Biochemist: The target is a sigma-70 family RNA polymerase sigma factor.

Target sequence: MASVTEEPEAGVDSLPIDVELISGITDDVLKMELSTSTREDIDFKTTRGIGFLRLLLAEELGANDDDDVMDLFHQAYKLLDLTSRPGRQTPSFTAFFFMREVANLTRRLMWVYVERNGGALQ

Starting minibinder: GREEEMRALIREMMSEMRPQVFGFIKKKKAENPGMTDEQYDALVNNSVGELEDFMKMIFPPEFNDLIKELIDDLAADLKGRKNE

Folding the sequences together gives this model.
């Protein structure tokens, strides 16, 4: 059995979603504690989470045919569009809450992706 | 409906964030053994104020009263524990 794998015609956004990586990173975020987290680690995890969230938002997840998925897209775009994206002046509380919400939305979209593609976590 | 689902999400987020705020306050108090009652109350008010601002930013404004109610409850609980 041989399958000719087409070379990518678009950038990295045409590659399969690495569900195991996203699940691991977001799980690490959700286990973090505000009291012991450094701002540097919060900001790093937020940047990674935003990247994953954008990758999932670019996937066909059936938002036009599923109100729950459409709601998730709206929540994610609202979060990504906020001028309150953590900056140097943002308090650590707000930065921590933002990081967690990015991770939560990423996981919810990841589960939609897994369900629609019939995949299983390793 | 959707209003009840949104209220449930707000309560769920508060439930998730509550232990984080408690842990932070407890750590800050331990780091400052000389903290006065006034300083403790200010720390509590500032901390829950940041959470309130964040929640009001991500949820529709018709839920601001619920968010404030939950924040006020959290602040009262924290202030009742200042000797812990």
């Amino acid at each position: 059995m041989a399958s000719v794998t087409e070379e990518p015609e678009a950038g990295v956004d045409s590659l399969p979603i690495d569900v195991e990586l996203i699940s691991g990173i977001t799980d690490d975020v959700l286990k973090m504690e505000l009291s012991t987290s450094t701002r540097e680690d919060i900001d790093f995890k937020t940047t990674r989470g935003i990247g994953f969230l954008r990758l999932l938002l670019a996937e066909e997840l059936g938002a036009n045919d599923d109100d729950d998925v459409m709601d998730l897209f709206h929540q994610a775009y609202k979060l990504l569009d906020l001028t309150s994206r953590p900056g140097r002046q943002t308090p650590s509380f707000t930065a921590f809450f933002f990081m967690r919400e990015v991770a939560n939305l990423t996981r919810r979209l990841m589960w939609v992706y897994v369900e629609r593609n019939g995949g299983a976590l390793q | 409906g959707r209003e009840e689902e949104m209220r449930a999400l707000i309560r769920e987020m508060m439930s998730e964030m509550r232990p984080q705020v408690f842990g932070f306050i407890k750590k800050k108090k331990a780091e400052n053994p000389g903290m006065t009652d006034e300083q403790y109350d200010a720390l509590v008010n500032n901390s829950v104020g940041e959470l309130e601002d964040f929640m009001k930013m991500i949820f529709p404004p018709e839920f601001n009263d619920l968010i404030k109610e939950l924040i006020d409850d959290l602040a009262a609980d924290l202030k009742g524990r200042k000797n812990e």

Structural biologist: All structures and binding effects discussed here are computed, not measured.

Biochemist: What happens with the binder changes Q20Y, F24V and I58S?

Structural biologist: Q20 hydrogen-bonds to the backbone of target L34 and rests on F96, F24 lies against target L34 and F93, and I58 grazes target K78, L79, L82 and E101. Predicted binding is greatly reduced, so the start remains the baseline. No reliable pose emerges. Lost hydrophobic bulk may contribute, but no single change can be blamed.

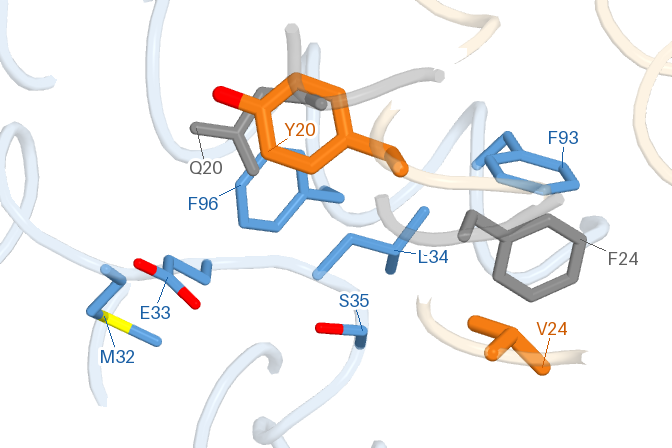
Binder changes Q20Y and F24V near target L34, F93 and F96, with old side chains gray, new ones orange and target residues blue. In every panel, a dashed line is a polar contact in that particular model; the text follows the consensus of the predictions, so the two can differ.

Biochemist: How about R2Y, E5R and E50L?

Structural biologist: R2 forms a salt bridge with target D71, E5 has no steady partner, and E50 sits on target P91 and F93. This mutant is a far better predicted binder and becomes the baseline. Y2 only brushes D71, but R5 pairs with target D68 and D71, and L50 keeps the contacts of E50. Placing a positive charge by the acids and removing a charge from a nonpolar patch could both help, though their shares are unknown.

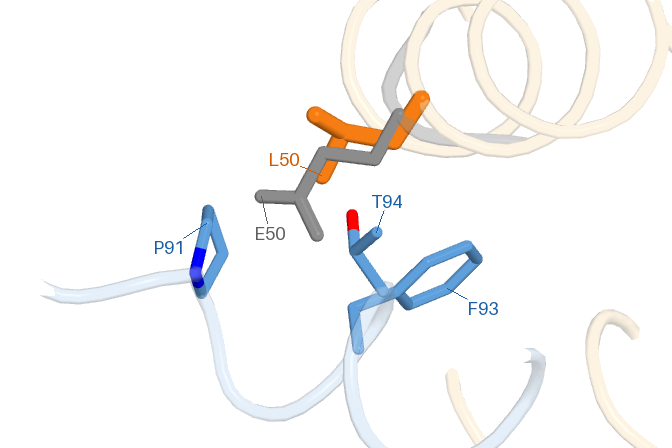
Binder change E50L beside target P91, F93 and T94.

Biochemist: What does E16Y do?

Structural biologist: E16 makes a salt bridge with target R100. The change is expected to reduce affinity sharply, and the binder cannot be placed with confidence. Tyrosine has no negative charge to offer the arginine, which suggests that this pair is an important anchor.

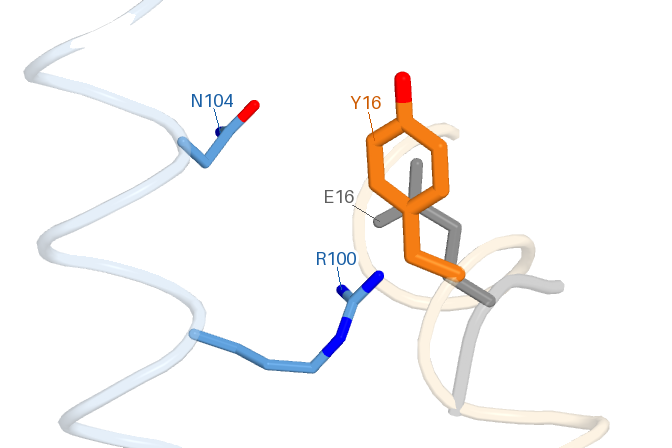
Binder change E16Y with target R100 and N104.

Biochemist: And I58A, on the second helix?

Structural biologist: In the baseline, I58 leans against target E101. The mutant is a poorer predicted binder. Alanine makes only glancing contact with target Q75 and K78. Although binder F54 gains target L79 and binder M57 gains target S84, these apparently do not make up for the lost isoleucine packing.

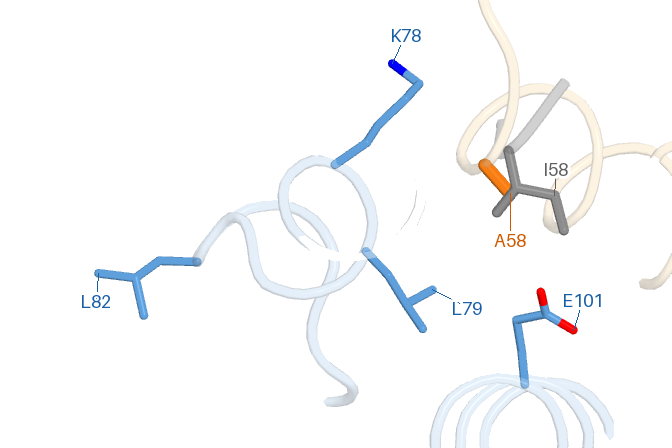
Binder change I58A among target K78, L79, L82 and E101.

Biochemist: What about K27A, L51K and M57Y together?

Structural biologist: K27 touches target S35 and hydrogen-bonds to its backbone, while L51 and M57 meet target F97 and F98, respectively. Predicted binding is much reduced, with no dependable pose. Burying lysine's charge against an aromatic ring is a plausible cost, but the other changes may matter too.

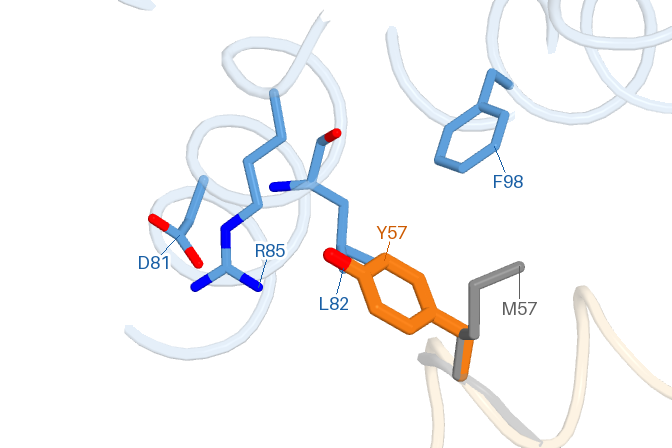
Binder change M57Y, overlaid on the baseline pose, near target D81, L82, R85 and F98.

Biochemist: Suppose the changes are Q20T, L50Y and L51K.

Structural biologist: Q20 engages the target's L34 backbone and F96, and the two leucines cover target P91, F93 and F97. This is a far poorer predicted binder, and its placement is uncertain. It shares L51K with the previous mutant, which adds to the suspicion about that charge without isolating it.

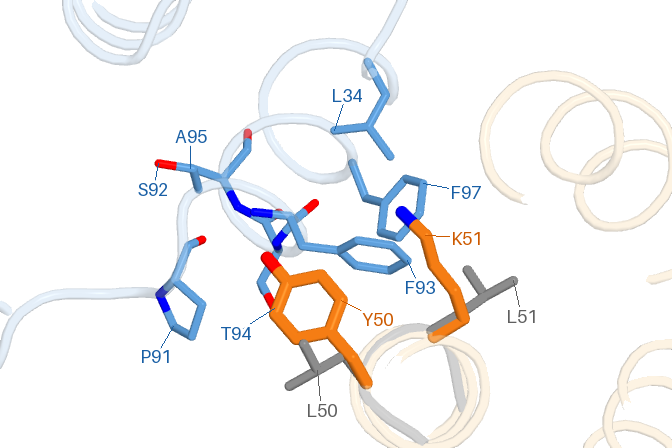
Binder changes L50Y and L51K, overlaid on the baseline pose, near target P91, F93 and F97.

Biochemist: How do R5D, K27Y and L50Y fare?

Structural biologist: R5 pairs with target D68 and D71, K27 holds target S35, and L50 covers target P91 and F93. Together the changes are expected to reduce affinity greatly. Y50 keeps the same partners, but neither D5 nor Y27 makes steady contact. Aspartate may be repelled by the target's acids, though its effect cannot be separated from the rest.

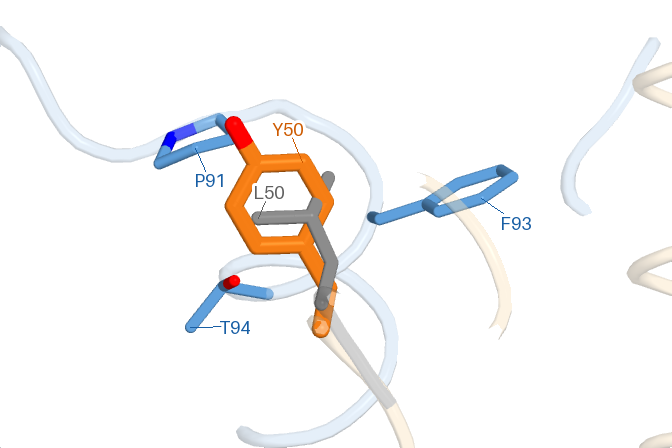
Binder change L50Y next to target P91, F93 and T94.

Biochemist: What if the first helix takes E12Y, Q20Y and F24Y?

Structural biologist: E12 forms a salt bridge with target R108, while Q20 and F24 fit against target L34, F93 and F96. Predicted binding is heavily reduced, and there is no trustworthy pose to inspect. The missing charge and crowding by the tyrosines are both possible causes.

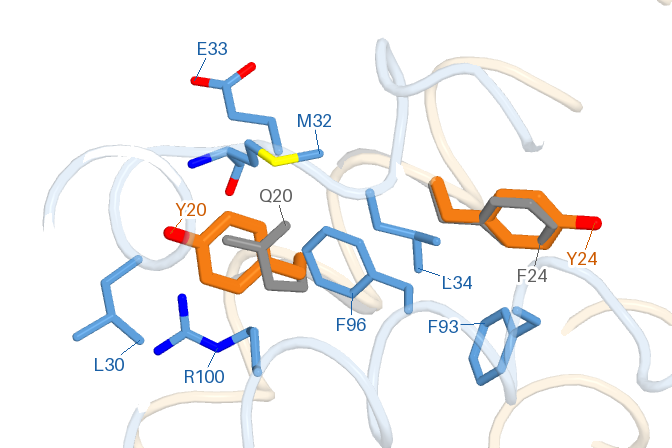
Binder changes Q20Y and F24Y, overlaid on the baseline pose, near target L34, F93 and F96.

Biochemist: And M17A alone?

Structural biologist: M17, on the first helix, lies against target F97 and R100. The change is expected to enhance affinity greatly, and it joins the baseline. A17 still touches F97, binder Q20 and V21 now reach that ring too, and binder L51 gains target F93. In this setting, trimming the methionine seems to let its neighbors settle onto the aromatic patch.

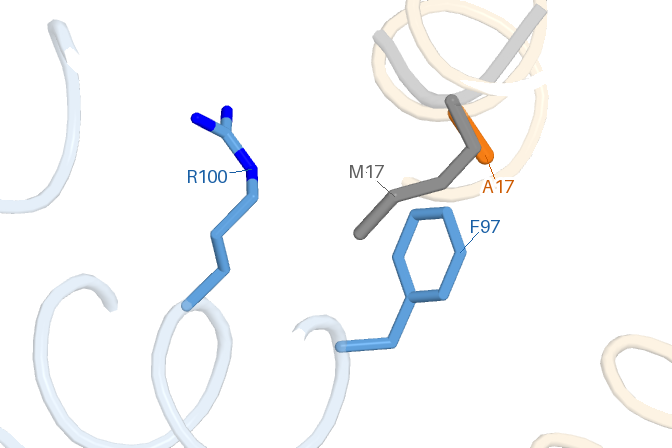
Binder change M17A beside target F97 and R100.

Biochemist: What comes of K27S?

Structural biologist: K27 contacts S35 in a target loop and hydrogen-bonds to its backbone. Predicted binding is essentially unchanged, and the baseline keeps lysine. Serine only skims S35, binder V21 and L51 lose target F93, and binder R5 picks up target D67. The hydrogen bond therefore looks dispensable.

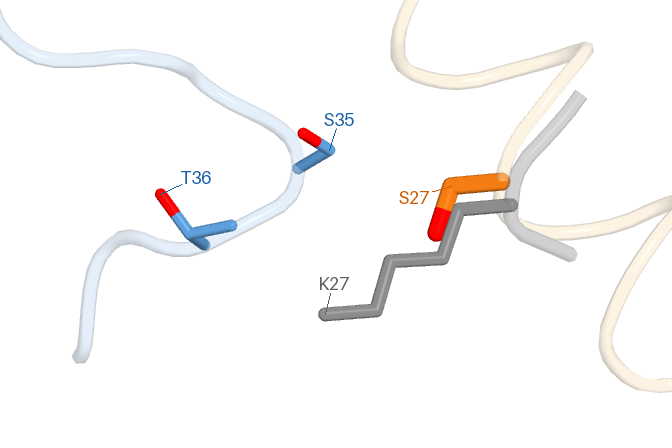
Binder change K27S by target S35 and T36.

Biochemist: How about L9V, F24V and M57W?

Structural biologist: L9 grazes target Q75 and R108, F24 covers target L34 and F93, and M57 touches target S84. The mutant is a much poorer predicted binder. V9 rests on R108, and W57 reaches target L79, S84 and F98, with a backbone hydrogen bond to target K78. However, V24 trades F93 for target S35, and binder E12, M13 and V21 lose target R108, E101 and F97, respectively. Those losses may outweigh the gains.

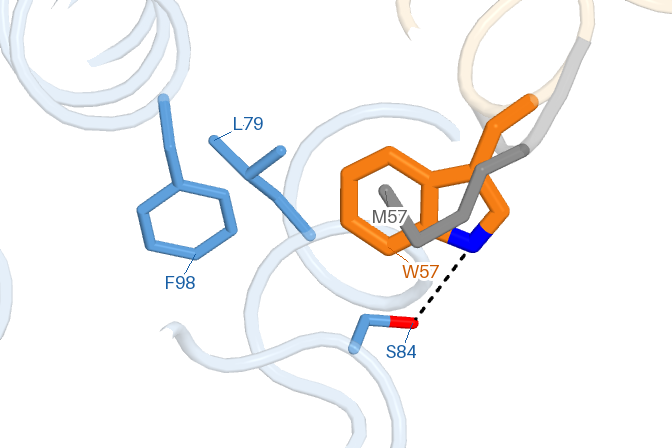
Binder change M57W with target L79, S84 and F98.

Biochemist: What does L51G do?

Structural biologist: L51 spans target F93 and F97. Predicted binding is strongly reduced. Glycine scarcely reaches F93, probably leaving a gap in the hydrophobic center, and its flexibility may also weaken the binder's second helix.

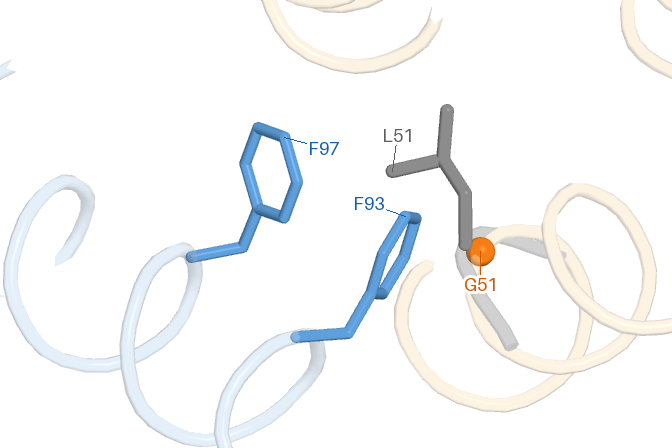
Binder change L51G near target F93 and F97.

Biochemist: And M13N, F54S and M57Q?

Structural biologist: M13 meets target E101, F54 nestles among target T94, F97 and F98, and M57 touches target S84. The combination is expected to reduce affinity severely, and it yields no convincing pose. Each change replaces a hydrophobic side chain with a polar one, so lost packing is a likely shared cause.

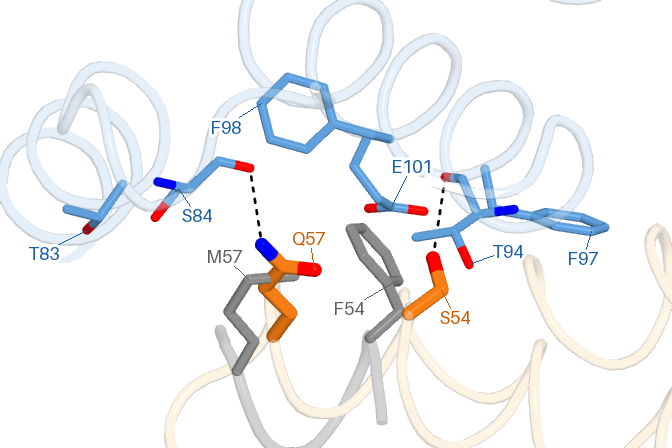
Binder changes F54S and M57Q near target S84, T94, F97 and F98.

Biochemist: What happens with S47N?

Structural biologist: S47, on the second helix, sits against target F93. This mutant is a far poorer predicted binder. Asparagine still touches F93, and binder M6 gains target Q75, so the contacts do not explain the result. Perhaps a larger polar group is hard to accommodate beside the ring.

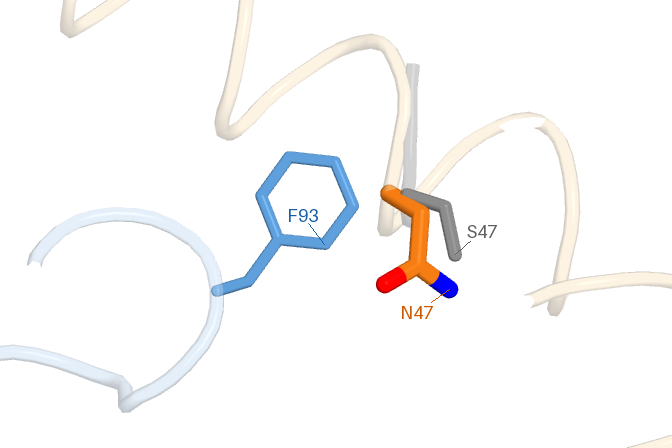
Binder change S47N beside target F93.

Biochemist: How does M13R fare?

Structural biologist: M13 rests against the target's acidic E101. Predicted binding is improved, making this the new baseline. Arginine keeps that packing, adds a salt bridge to E101 and reaches target N104. A long side chain with a complementary charge apparently outweighs the loss of binder E12's bridge to target R108 and binder V21's contact with target F97.

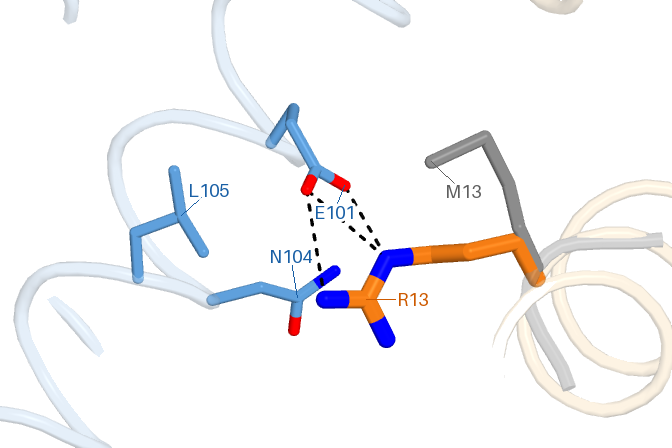
Binder change M13R with target E101, N104 and L105.

Biochemist: What about Q20Y by itself?

Structural biologist: Q20 now hydrogen-bonds to the backbone of target M32 and L34 and lies on target F96 and F97. The change is expected to reduce affinity. Tyrosine keeps both rings, touches target E33, L34 and R100, and hydrogen-bonds to R100 and the backbone of target L30. Despite these additions, glutamine's compact amide may suit the loop backbone better.

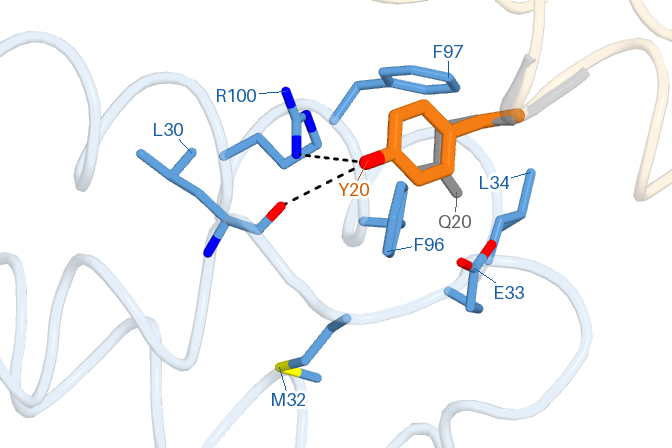
Binder change Q20Y among target L30, M32, L34, F96, F97 and R100.

Biochemist: And A17F?

Structural biologist: A17 touches target F97. Predicted binding is about the same, so alanine stays. Phenylalanine also meets F97, and binder V21 regains that ring. Position 17 evidently has room for bulk in this baseline, so small size alone cannot explain the earlier result for alanine.

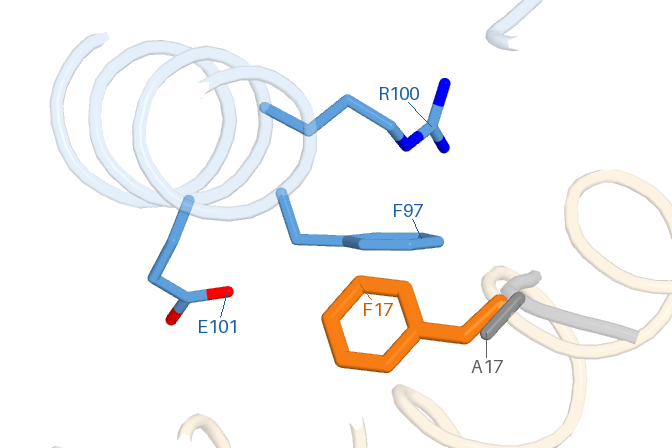
Binder change A17F near target F97, R100 and E101.

Biochemist: What do R5H, A17M and K27T give?

Structural biologist: R5 bridges to target D68 and D71, A17 touches target F97, and K27 holds target S35. Predicted binding is roughly unchanged, and the baseline stands. H5 has no steady partner, T27 touches S35 without the hydrogen bond, and M17 and binder V21 both contact F97. The contacts do not explain why losing the salt bridges and restoring methionine costs so little. The changes may offset one another, or matter less with binder R13 present.

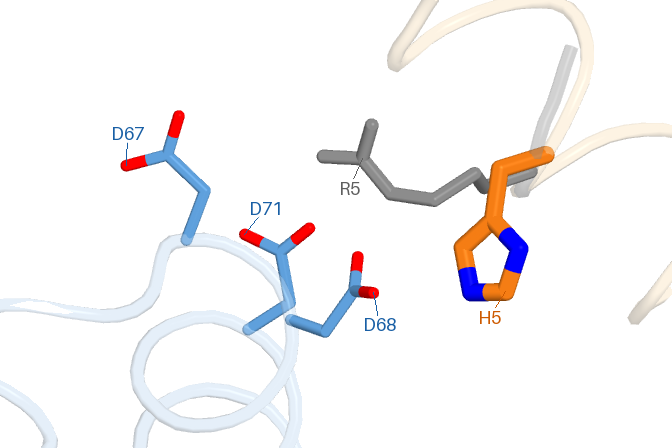
Binder change R5H by target D67, D68 and D71.

Biochemist: Which design is best overall?

Structural biologist: The one carrying R2Y, E5R, M13R, M17A and E50L. It is a far better predicted binder than the start, with a confidently modelled interface.

Its sequence: GYEERMRALIRERMSEARPQVFGFIKKKKAENPGMTDEQYDALVNNSVGLLEDFMKMIFPPEFNDLIKELIDDLAADLKGRKNE

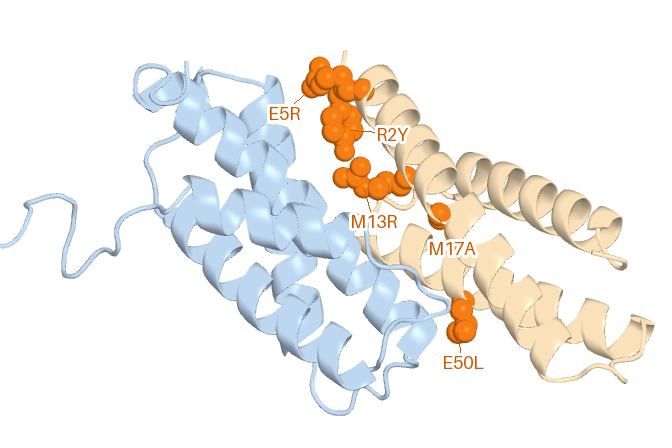
The whole final complex, with the target pale blue, the binder pale orange and side chains that differ from the start as orange spheres.

Biochemist: What does this target want from a binder?

Structural biologist: The predictions favor hydrophobic cover for target F93, F97 and F98, supplied by binder F24, L50, L51 and F54, with I58 packing nearby. Single changes support L51 and I58, while the evidence for the others comes from combinations. They also favor serine over asparagine at binder position 47, and glutamine over tyrosine at 20, where it bonds to the target's loop backbone.

Along the first helix, they favor complementary charges: binder E16 opposite target R100, binder R13 opposite target E101 and, less certainly, binder R5 opposite target D68 and D71. Binder position 17 accepts alanine or phenylalanine, and 27 tolerates serine.

They argue against stripping side chains from the hydrophobic center, replacing E16 with tyrosine and, probably, putting a charge at position 51. Extra contacts from a bulky ring do not by themselves improve predicted binding.